# A nanobody on the helical face of a DUF4351 protein

The nanobody in this study covers a mostly helical surface on a DUF4351 domain-containing protein from Okeania sp. KiyG1. Leucines and an isoleucine form a nonpolar patch there, bordered by asparagines, a threonine and basic side chains. All structures and effects described here come from computation rather than experiment.

Target sequence: MEFLSTIEELAIERGQKIGQEIGQEIGAKANCRQNILDLLEKRFNSLPETLIKAINEINDLALLKRLLLETITVNSVAEFEELIKDDSFREN

Starting nanobody: DVQLQESGGGLVQAGGSLRLSCAASGSIPRPLLRGWWRQAPGKEREFVARIYDYSDTYLADSVKGRFTISIDSAENTLALQMNRLKPEDTAVYYCFALAGSSYWGQGTQVTVSS

Modelled complex:
Amino acid sequence: MEFLSTIEELAIERGQKIGQEIGQEIGAKANCRQNILDLLEKRFNSLPETLIKAINEINDLALLKRLLLETITVNSVAEFEELIKDDSFREN
Amino acid sequence: DVQLQESGGGLVQAGGSLRLSCAASGSIPRPLLRGWWRQAPGKEREFVARIYDYSDTYLADSVKGRFTISIDSAENTLALQMNRLKPEDTAVYYCFALAGSSYWGQGTQVTVSS
Repeated sequence: MEFLSTIEELAIERGQKIGQEIGQEIGAKANCRQNILDLLEKRFNSLPETLIKAINEINDLALLKRLLLETITVNSVAEFEELIKDDSFREN
Repeated sequence: DVQLQESGGGLVQAGGSLRLSCAASGSIPRPLLRGWWRQAPGKEREFVARIYDYSDTYLADSVKGRFTISIDSAENTLALQMNRLKPEDTAVYYCFALAGSSYWGQGTQVTVSS
């Protein structure tokens, strides 16, 4: 019969919580990227492969959330691409 | 799987009014950003208006002062009141929603005759 000490049980629970938090952030980024791509494609039909790659390479969740809101109001794919390259937009 | 459906489109004379509605086939979580795009023949889908939750609104310059976006809280339906319509407002109007996932409708035709 094997048992876990109270310290071992707390360490396991802590590791599971940390793993859950990491997975939630990875999932949030992936979801945000997918929504950006879906909305841009819905509005503009096709996207340059370079833009798709650039969006998929963004790992800053706050930036992804700002870009997601911009997919609704930009007037063109080119305007959206300029936002991705804008150092001032990226820093906030 | 949630679907959005627009209604209220049709043919109207210039200077007239129409009210579009958008309903969801299921629950969409909050916070919820909702709005309207439109597409005239041969054009890209143009931003018209969006509302965050119930009160934070933003409208495109081309429709500001003529269109109003709102939520009917009793029925939780998105509405676009379009007044003083012009022929250049002729388009297919699409509703969209953004909350965790993105949703959009099939569109409703608005035709404004001179």

Numbering runs sequentially along each chain and follows no antibody scheme. The binder's CDR3 loop meets target N31, N35 and L39, while side chains from CDR1, CDR3 and the framework gather around target I72. Each mutant is compared with the parent sequence, the best design so far, and its substitutions are carried forward only if it improves on that parent.

## 1. Y58→G and G100→H

Binder Y58, in CDR2, rests against target T73, and the backbone of G100, in CDR3, hydrogen-bonds to target N31 and N35. Substituting both is predicted to diminish binding greatly. The mutant cannot be placed reliably on the target, and either change could be responsible.

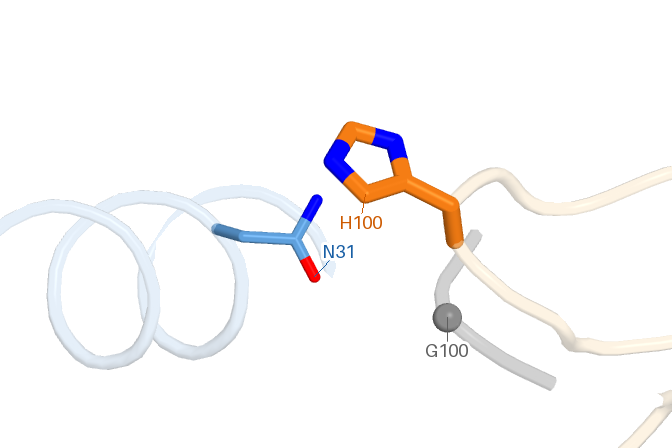
G100→H near target N31, with the old residue in gray, the new side chain in orange and the target in blue. The close-ups each come from a single predicted structure, whose polar contacts are dashed; the text counts only contacts that most of the models share.

## 2. G100→T and S102→I

Both positions face the target's asparagines, and binder S102 hydrogen-bonds to target N35 through backbone and side chain while touching L39. Computed binding goes down. No dependable pose emerges, but two β-branched residues may distort this stretch of CDR3.

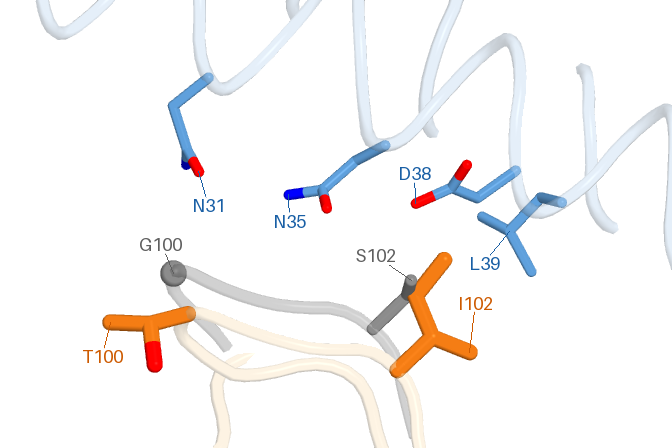
S102→I and G100→T with target N31, N35, D38 and L39.

## 3. L33→M and L98→F

Binder L33, in CDR1, touches target I72, and L98, in CDR3, lies against target L39, L68 and I72. The calculation strongly disfavors this mutant and leaves its contacts uncertain. Both replacements are nonpolar, which suggests a problem of size or shape.

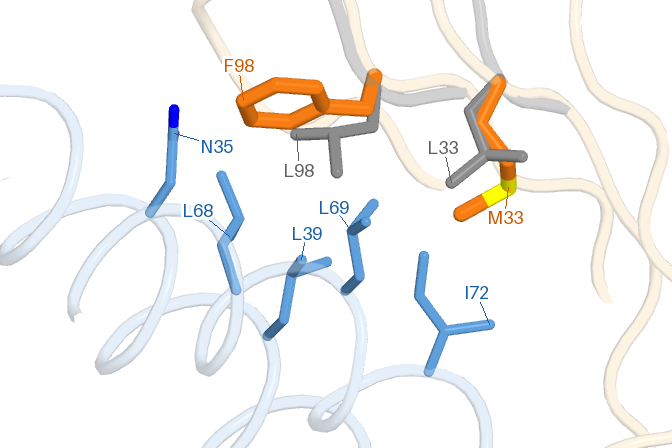
L98→F and L33→M, laid onto the parent's pose, with target L39, L68 and I72.

## 4. L33→V and S102→Y

The leucine beside target I72 is shortened, and the serine bonded to target N35 becomes aromatic. This mutant is predicted to bind worse. Its placement is unresolved, and the result alone cannot separate a shortened nonpolar contact from crowding by the ring.

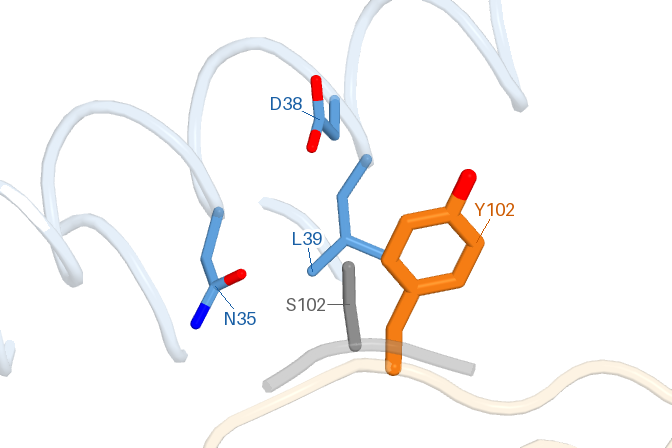
S102→Y beside target N35, D38 and L39.

## 5. G100→R

Arginine alone replaces the glycine whose backbone meets target N31 and N35. Computed binding falls steeply, with no trustworthy model of the complex. Glycine may allow a close approach or backbone conformation that larger residues cannot, consistent with the histidine and threonine mutants.

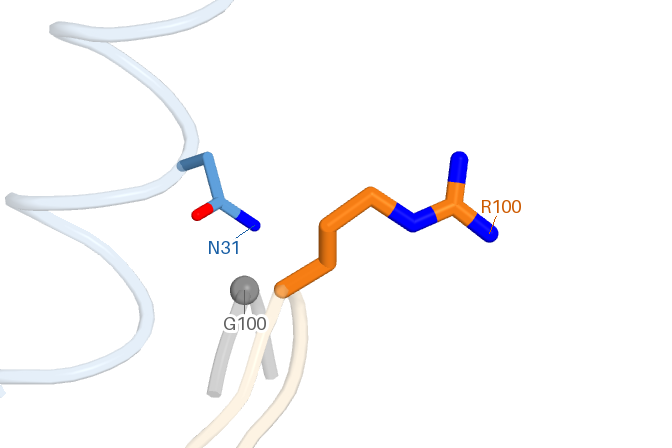
G100→R, superimposed on the parent's pose, near target N31.

## 6. L33→R and Y58→H

Binder L33 and Y58 contact the adjacent target residues I72 and T73, respectively. The double mutant is predicted to bind much worse. Its contacts cannot be assigned. A charge against the nonpolar patch is a plausible cost, although the histidine may contribute.

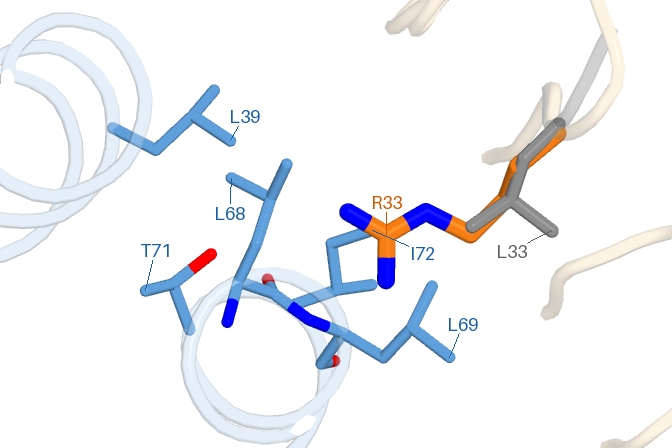
L33→R, laid onto the parent's pose, with target L39, L68, L69 and I72.

## 7. L33→M and F96→V

Binder L33 and the CDR3 residue F96 both press against target I72. Changing them together is strongly disfavored by the calculation, and no clear binding mode remains. Loss of the aromatic ring may matter, but methionine, also present in mutant 3, could share the blame.

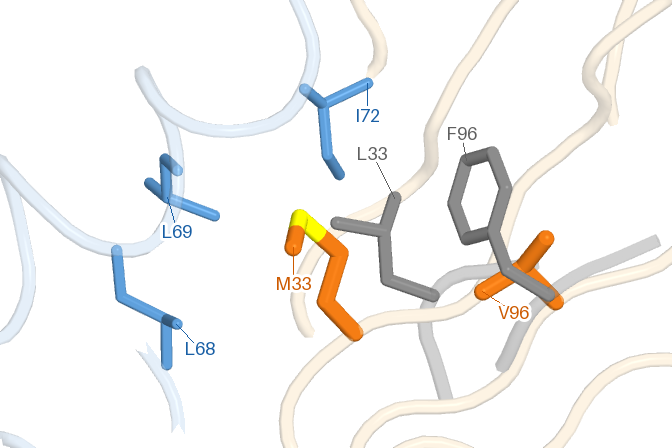
L33→M and F96→V with target L68, L69 and I72.

## 8. L98→E

Glutamate replaces the CDR3 leucine that touches target L39, L68 and I72. The substitution is predicted to diminish binding sharply. Although the resulting geometry is uncertain, a carboxylate among these hydrocarbon side chains would probably shed water with little compensation.

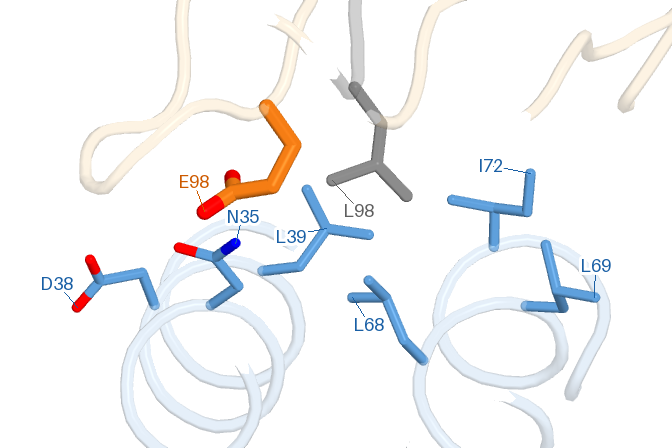
L98→E among target N35, D38, L39, L68, L69 and I72.

## 9. L33→H and G100→Y

Rings replace the leucine on target I72 and the glycine at target N31 and N35. Computed binding goes far down, and the model finds no convincing placement. This fits the apparent need for glycine at position 100, though a polar histidine beside the isoleucine could also hurt.

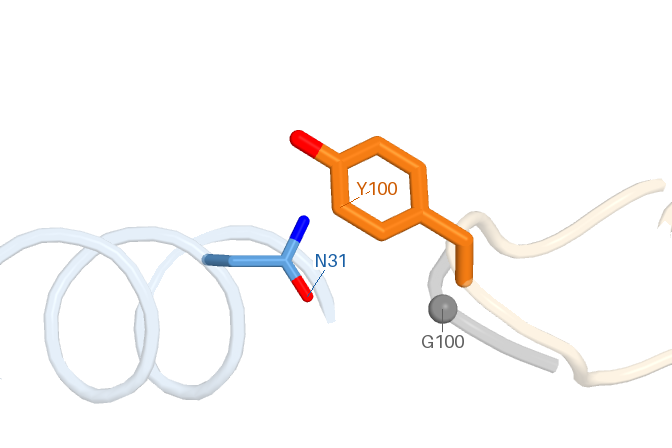
G100→Y, overlaid on the parent's pose, near target N31.

## 10. S102→Y

The serine that bonds to target N35 and touches L39 becomes tyrosine, this time alone. The mutant is predicted to bind far worse. Its pose is undetermined, but the ring probably lacks room. The milder loss in mutant 4 hints that L33→V softens the damage.

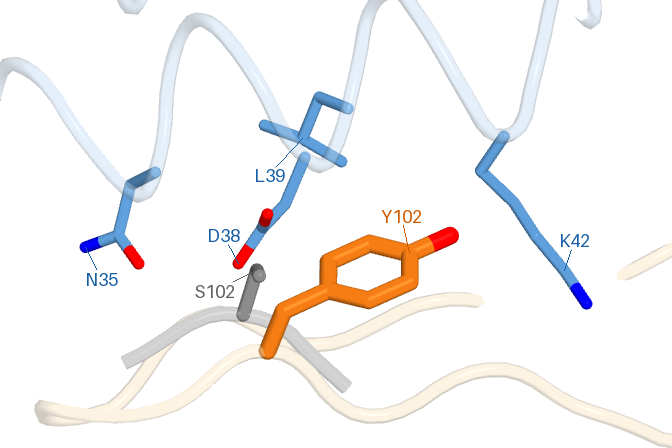
S102→Y with target N35, D38, L39 and K42.

## 11. L33→V and S102→A

Two binder side chains shrink: the leucine against target I72 and the serine at target N35 and L39. The pair is predicted to boost binding, and this mutant becomes the parent sequence.

V33 still touches target I72, and A102 still touches target L39. Position 102 loses its hydrogen bonds to target N35, and binder W37 loses its nonpolar contact with I72, so the contacts do not explain the gain. Smaller residues may let the surfaces settle together more comfortably, but neither substitution can take sole credit.

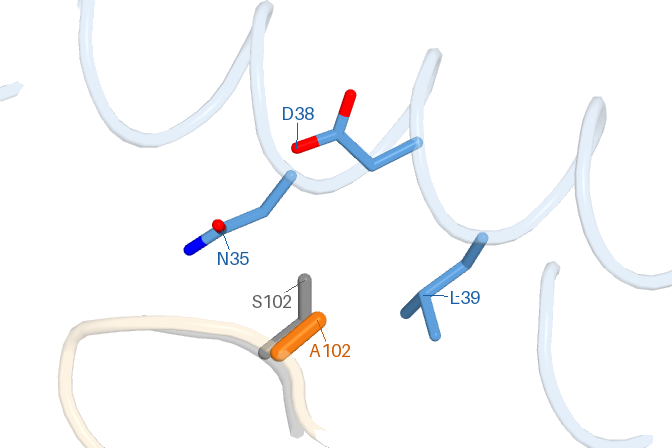
S102→A beside target N35, D38 and L39.

## 12. Y52→I and S101→G

In the new parent, Y52 of CDR2 has no persistent target contact, and S101 of CDR3 only grazes target N35. The calculation strongly disfavors the mutant and yields no reliable complex. The parent's contacts do not account for so large a loss, which might reflect altered loop shape.

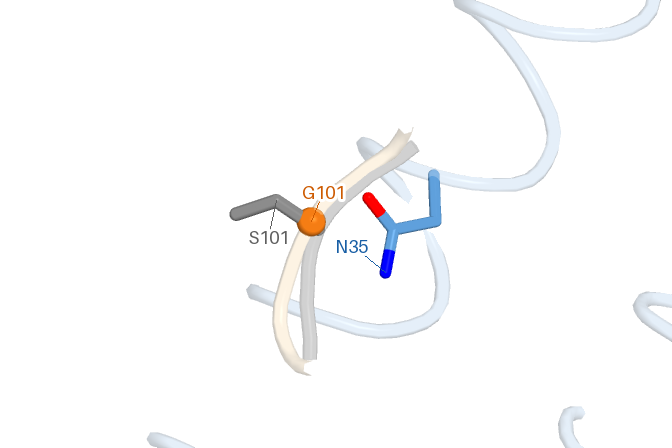
S101→G near target N35.

## 13. R34→M and L98→V

Binder R34, in CDR1, makes no lasting contact with the target, while L98 now lies against target N35 and L68. Computed binding goes up, and both substitutions enter the parent sequence.

M34 also has no stable partner, and V98 only brushes target N35, L39 and L68. Elsewhere, binder V33 gains contact with target L69, and the backbone of A102 hydrogen-bonds to target N35. A compact nonpolar residue at 98 may let its neighbors approach, in keeping with the poor phenylalanine and glutamate mutants. An indirect benefit from M34 is also possible.

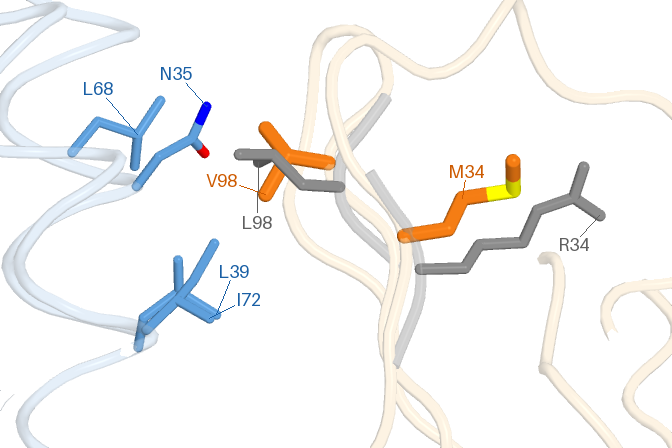
L98→V and R34→M with target N35, L39, L68 and I72.

## 14. S101→G

Binder S101, in marginal contact with target N35, now changes on its own. Computed binding is essentially unchanged, so the parent sequence keeps serine. Glycine skims N35 in the same way. This points toward Y52→I as the main liability in mutant 12, although the parents differ.

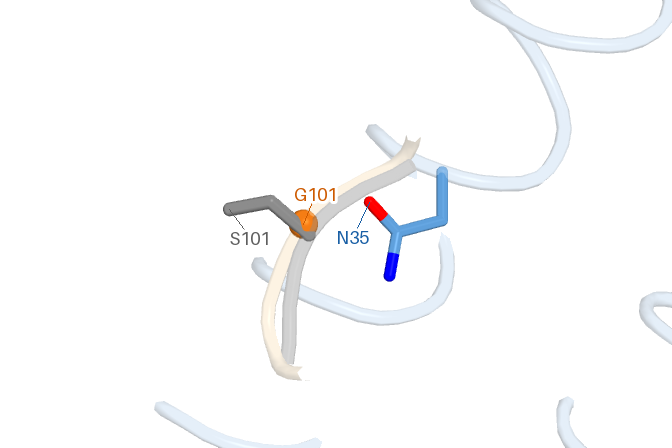
The single substitution S101→G beside target N35.

## 15. Y58→K

Lysine replaces the CDR2 tyrosine resting on target T73. The mutant is predicted to bind better and becomes the parent sequence.

K58 scarcely reaches T73, and the backbone hydrogen bond from binder A102 to target N35 disappears. The contacts therefore offer no explanation for the gain, though they suggest that a ring against T73 is dispensable here.

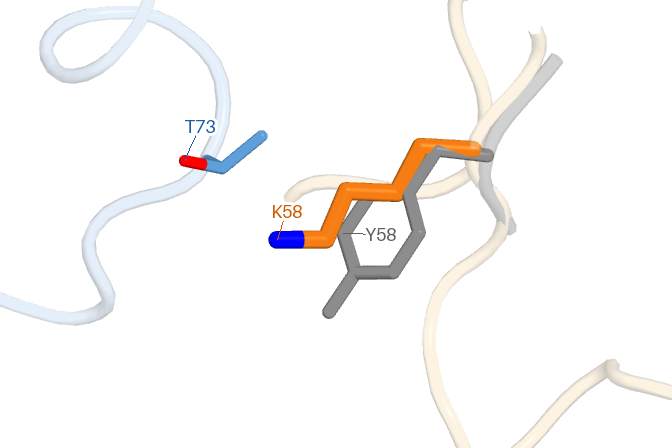
Y58→K next to target T73.

## 16. Y52→G

In the current parent, binder Y52 leans on target L69. Removing its side chain is predicted to diminish binding severely. G52 has no consistent target contact, and binder R50 also loses its contact with target I72. The tyrosine probably both covers L69 and supports the surrounding CDR2 loop, a role that would also fit mutant 12.

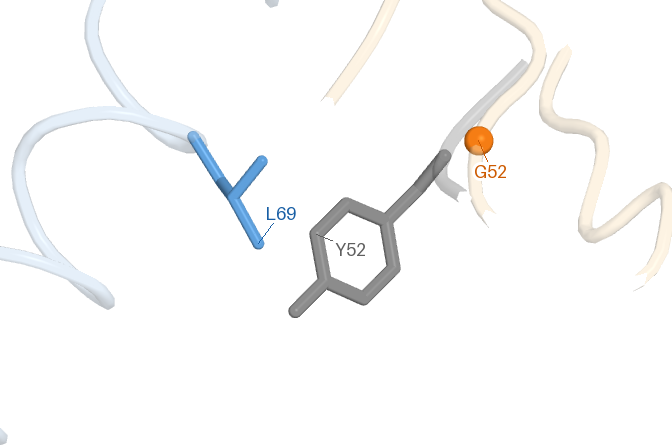
Y52→G opposite target L69.

## 17. Y52→R and F96→A

Two binder rings are replaced, Y52 on target L69 and F96 on target I72. Computed binding drops a long way, and the mutant has no well-defined position on the target. Losing aromatic cover over the nonpolar patch is a likely cause, but the two effects cannot be separated.

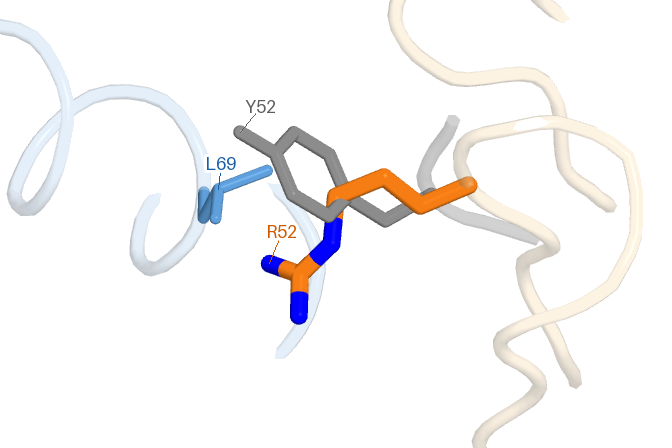
Y52→R, laid onto the parent's pose, near target L69.

## 18. F96→L

Leucine replaces the phenylalanine touching target I72. The calculation strongly disfavors the substitution. L96 still meets I72, binder W37 gains contact with target K42, and A102 regains its backbone bond to target N35, so the contacts do not explain the loss. Together with the valine and alanine mutants, the result suggests that the ring's size or flat shape matters.

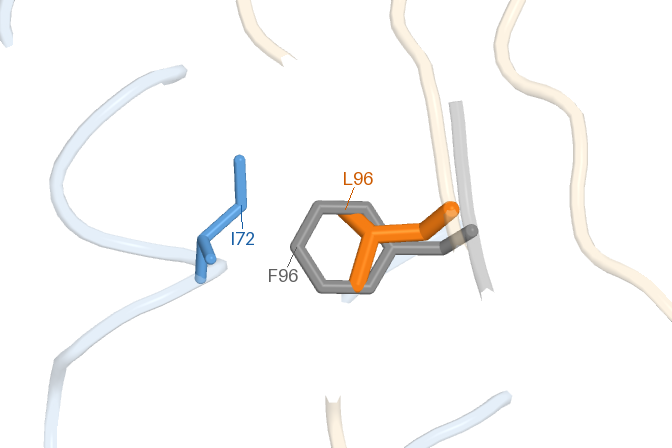
F96→L against target I72.

## What the target wants from a binder

Mutant 15 is the best design overall. It carries L33→V, R34→M, Y58→K, L98→V and S102→A and is predicted to bind far better than the starting nanobody, with moderate confidence in the modelled interface.

Final sequence: DVQLQESGGGLVQAGGSLRLSCAASGSIPRPLVMGWWRQAPGKEREFVARIYDYSDTKLADSVKGRFTISIDSAENTLALQMNRLKPEDTAVYYCFAVAGSAYWGQGTQVTVSS

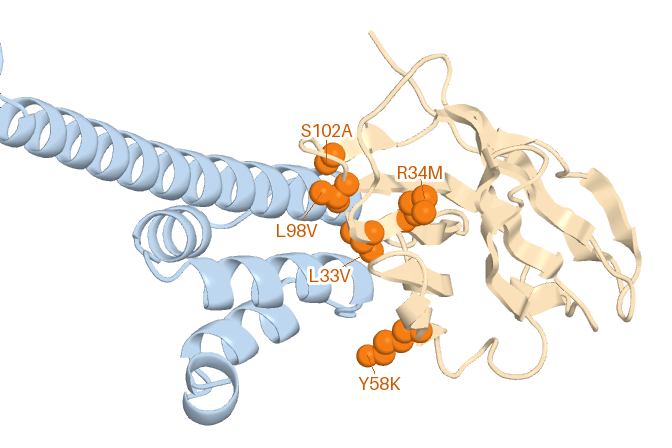
The final complex, with the target in pale blue, the binder in pale orange and side chains that differ from the start as orange spheres.

The predictions favor well-fitted, largely nonpolar cover for target L69 and I72. Binder V33 touches both, Y52 covers L69, and F47, R50 and F96 surround I72. The aromatic residues at 52 and 96 appear especially valuable, since every mutant lacking either is predicted to bind far worse.

The framework supplies much of the remaining modelled interface, although no substitution tests it. Binder W37 and W104 flank target L39, and W37 hydrogen-bonds to the backbone of target I72. Binder E44 meets target F44, while R45 lies along target K42 and R43 despite their like charges.

Further along CDR3, the predictions favor small residues: valine at 98, glycine at 100 for its backbone bonds to target N31 and N35, and alanine at 102 against target L39. V98 is favored in combination with M34, and A102 with V33. Position 101 accepts serine or glycine, and lysine is preferred to tyrosine at 58.

The calculations argue against bulk at 100 or 102, a negative charge at 98, and loss of either key ring. Methionine, arginine and histidine at 33 also fare poorly, though each is tested only alongside another substitution. On this surface, predicted binding seems to depend more on fit than on added contacts.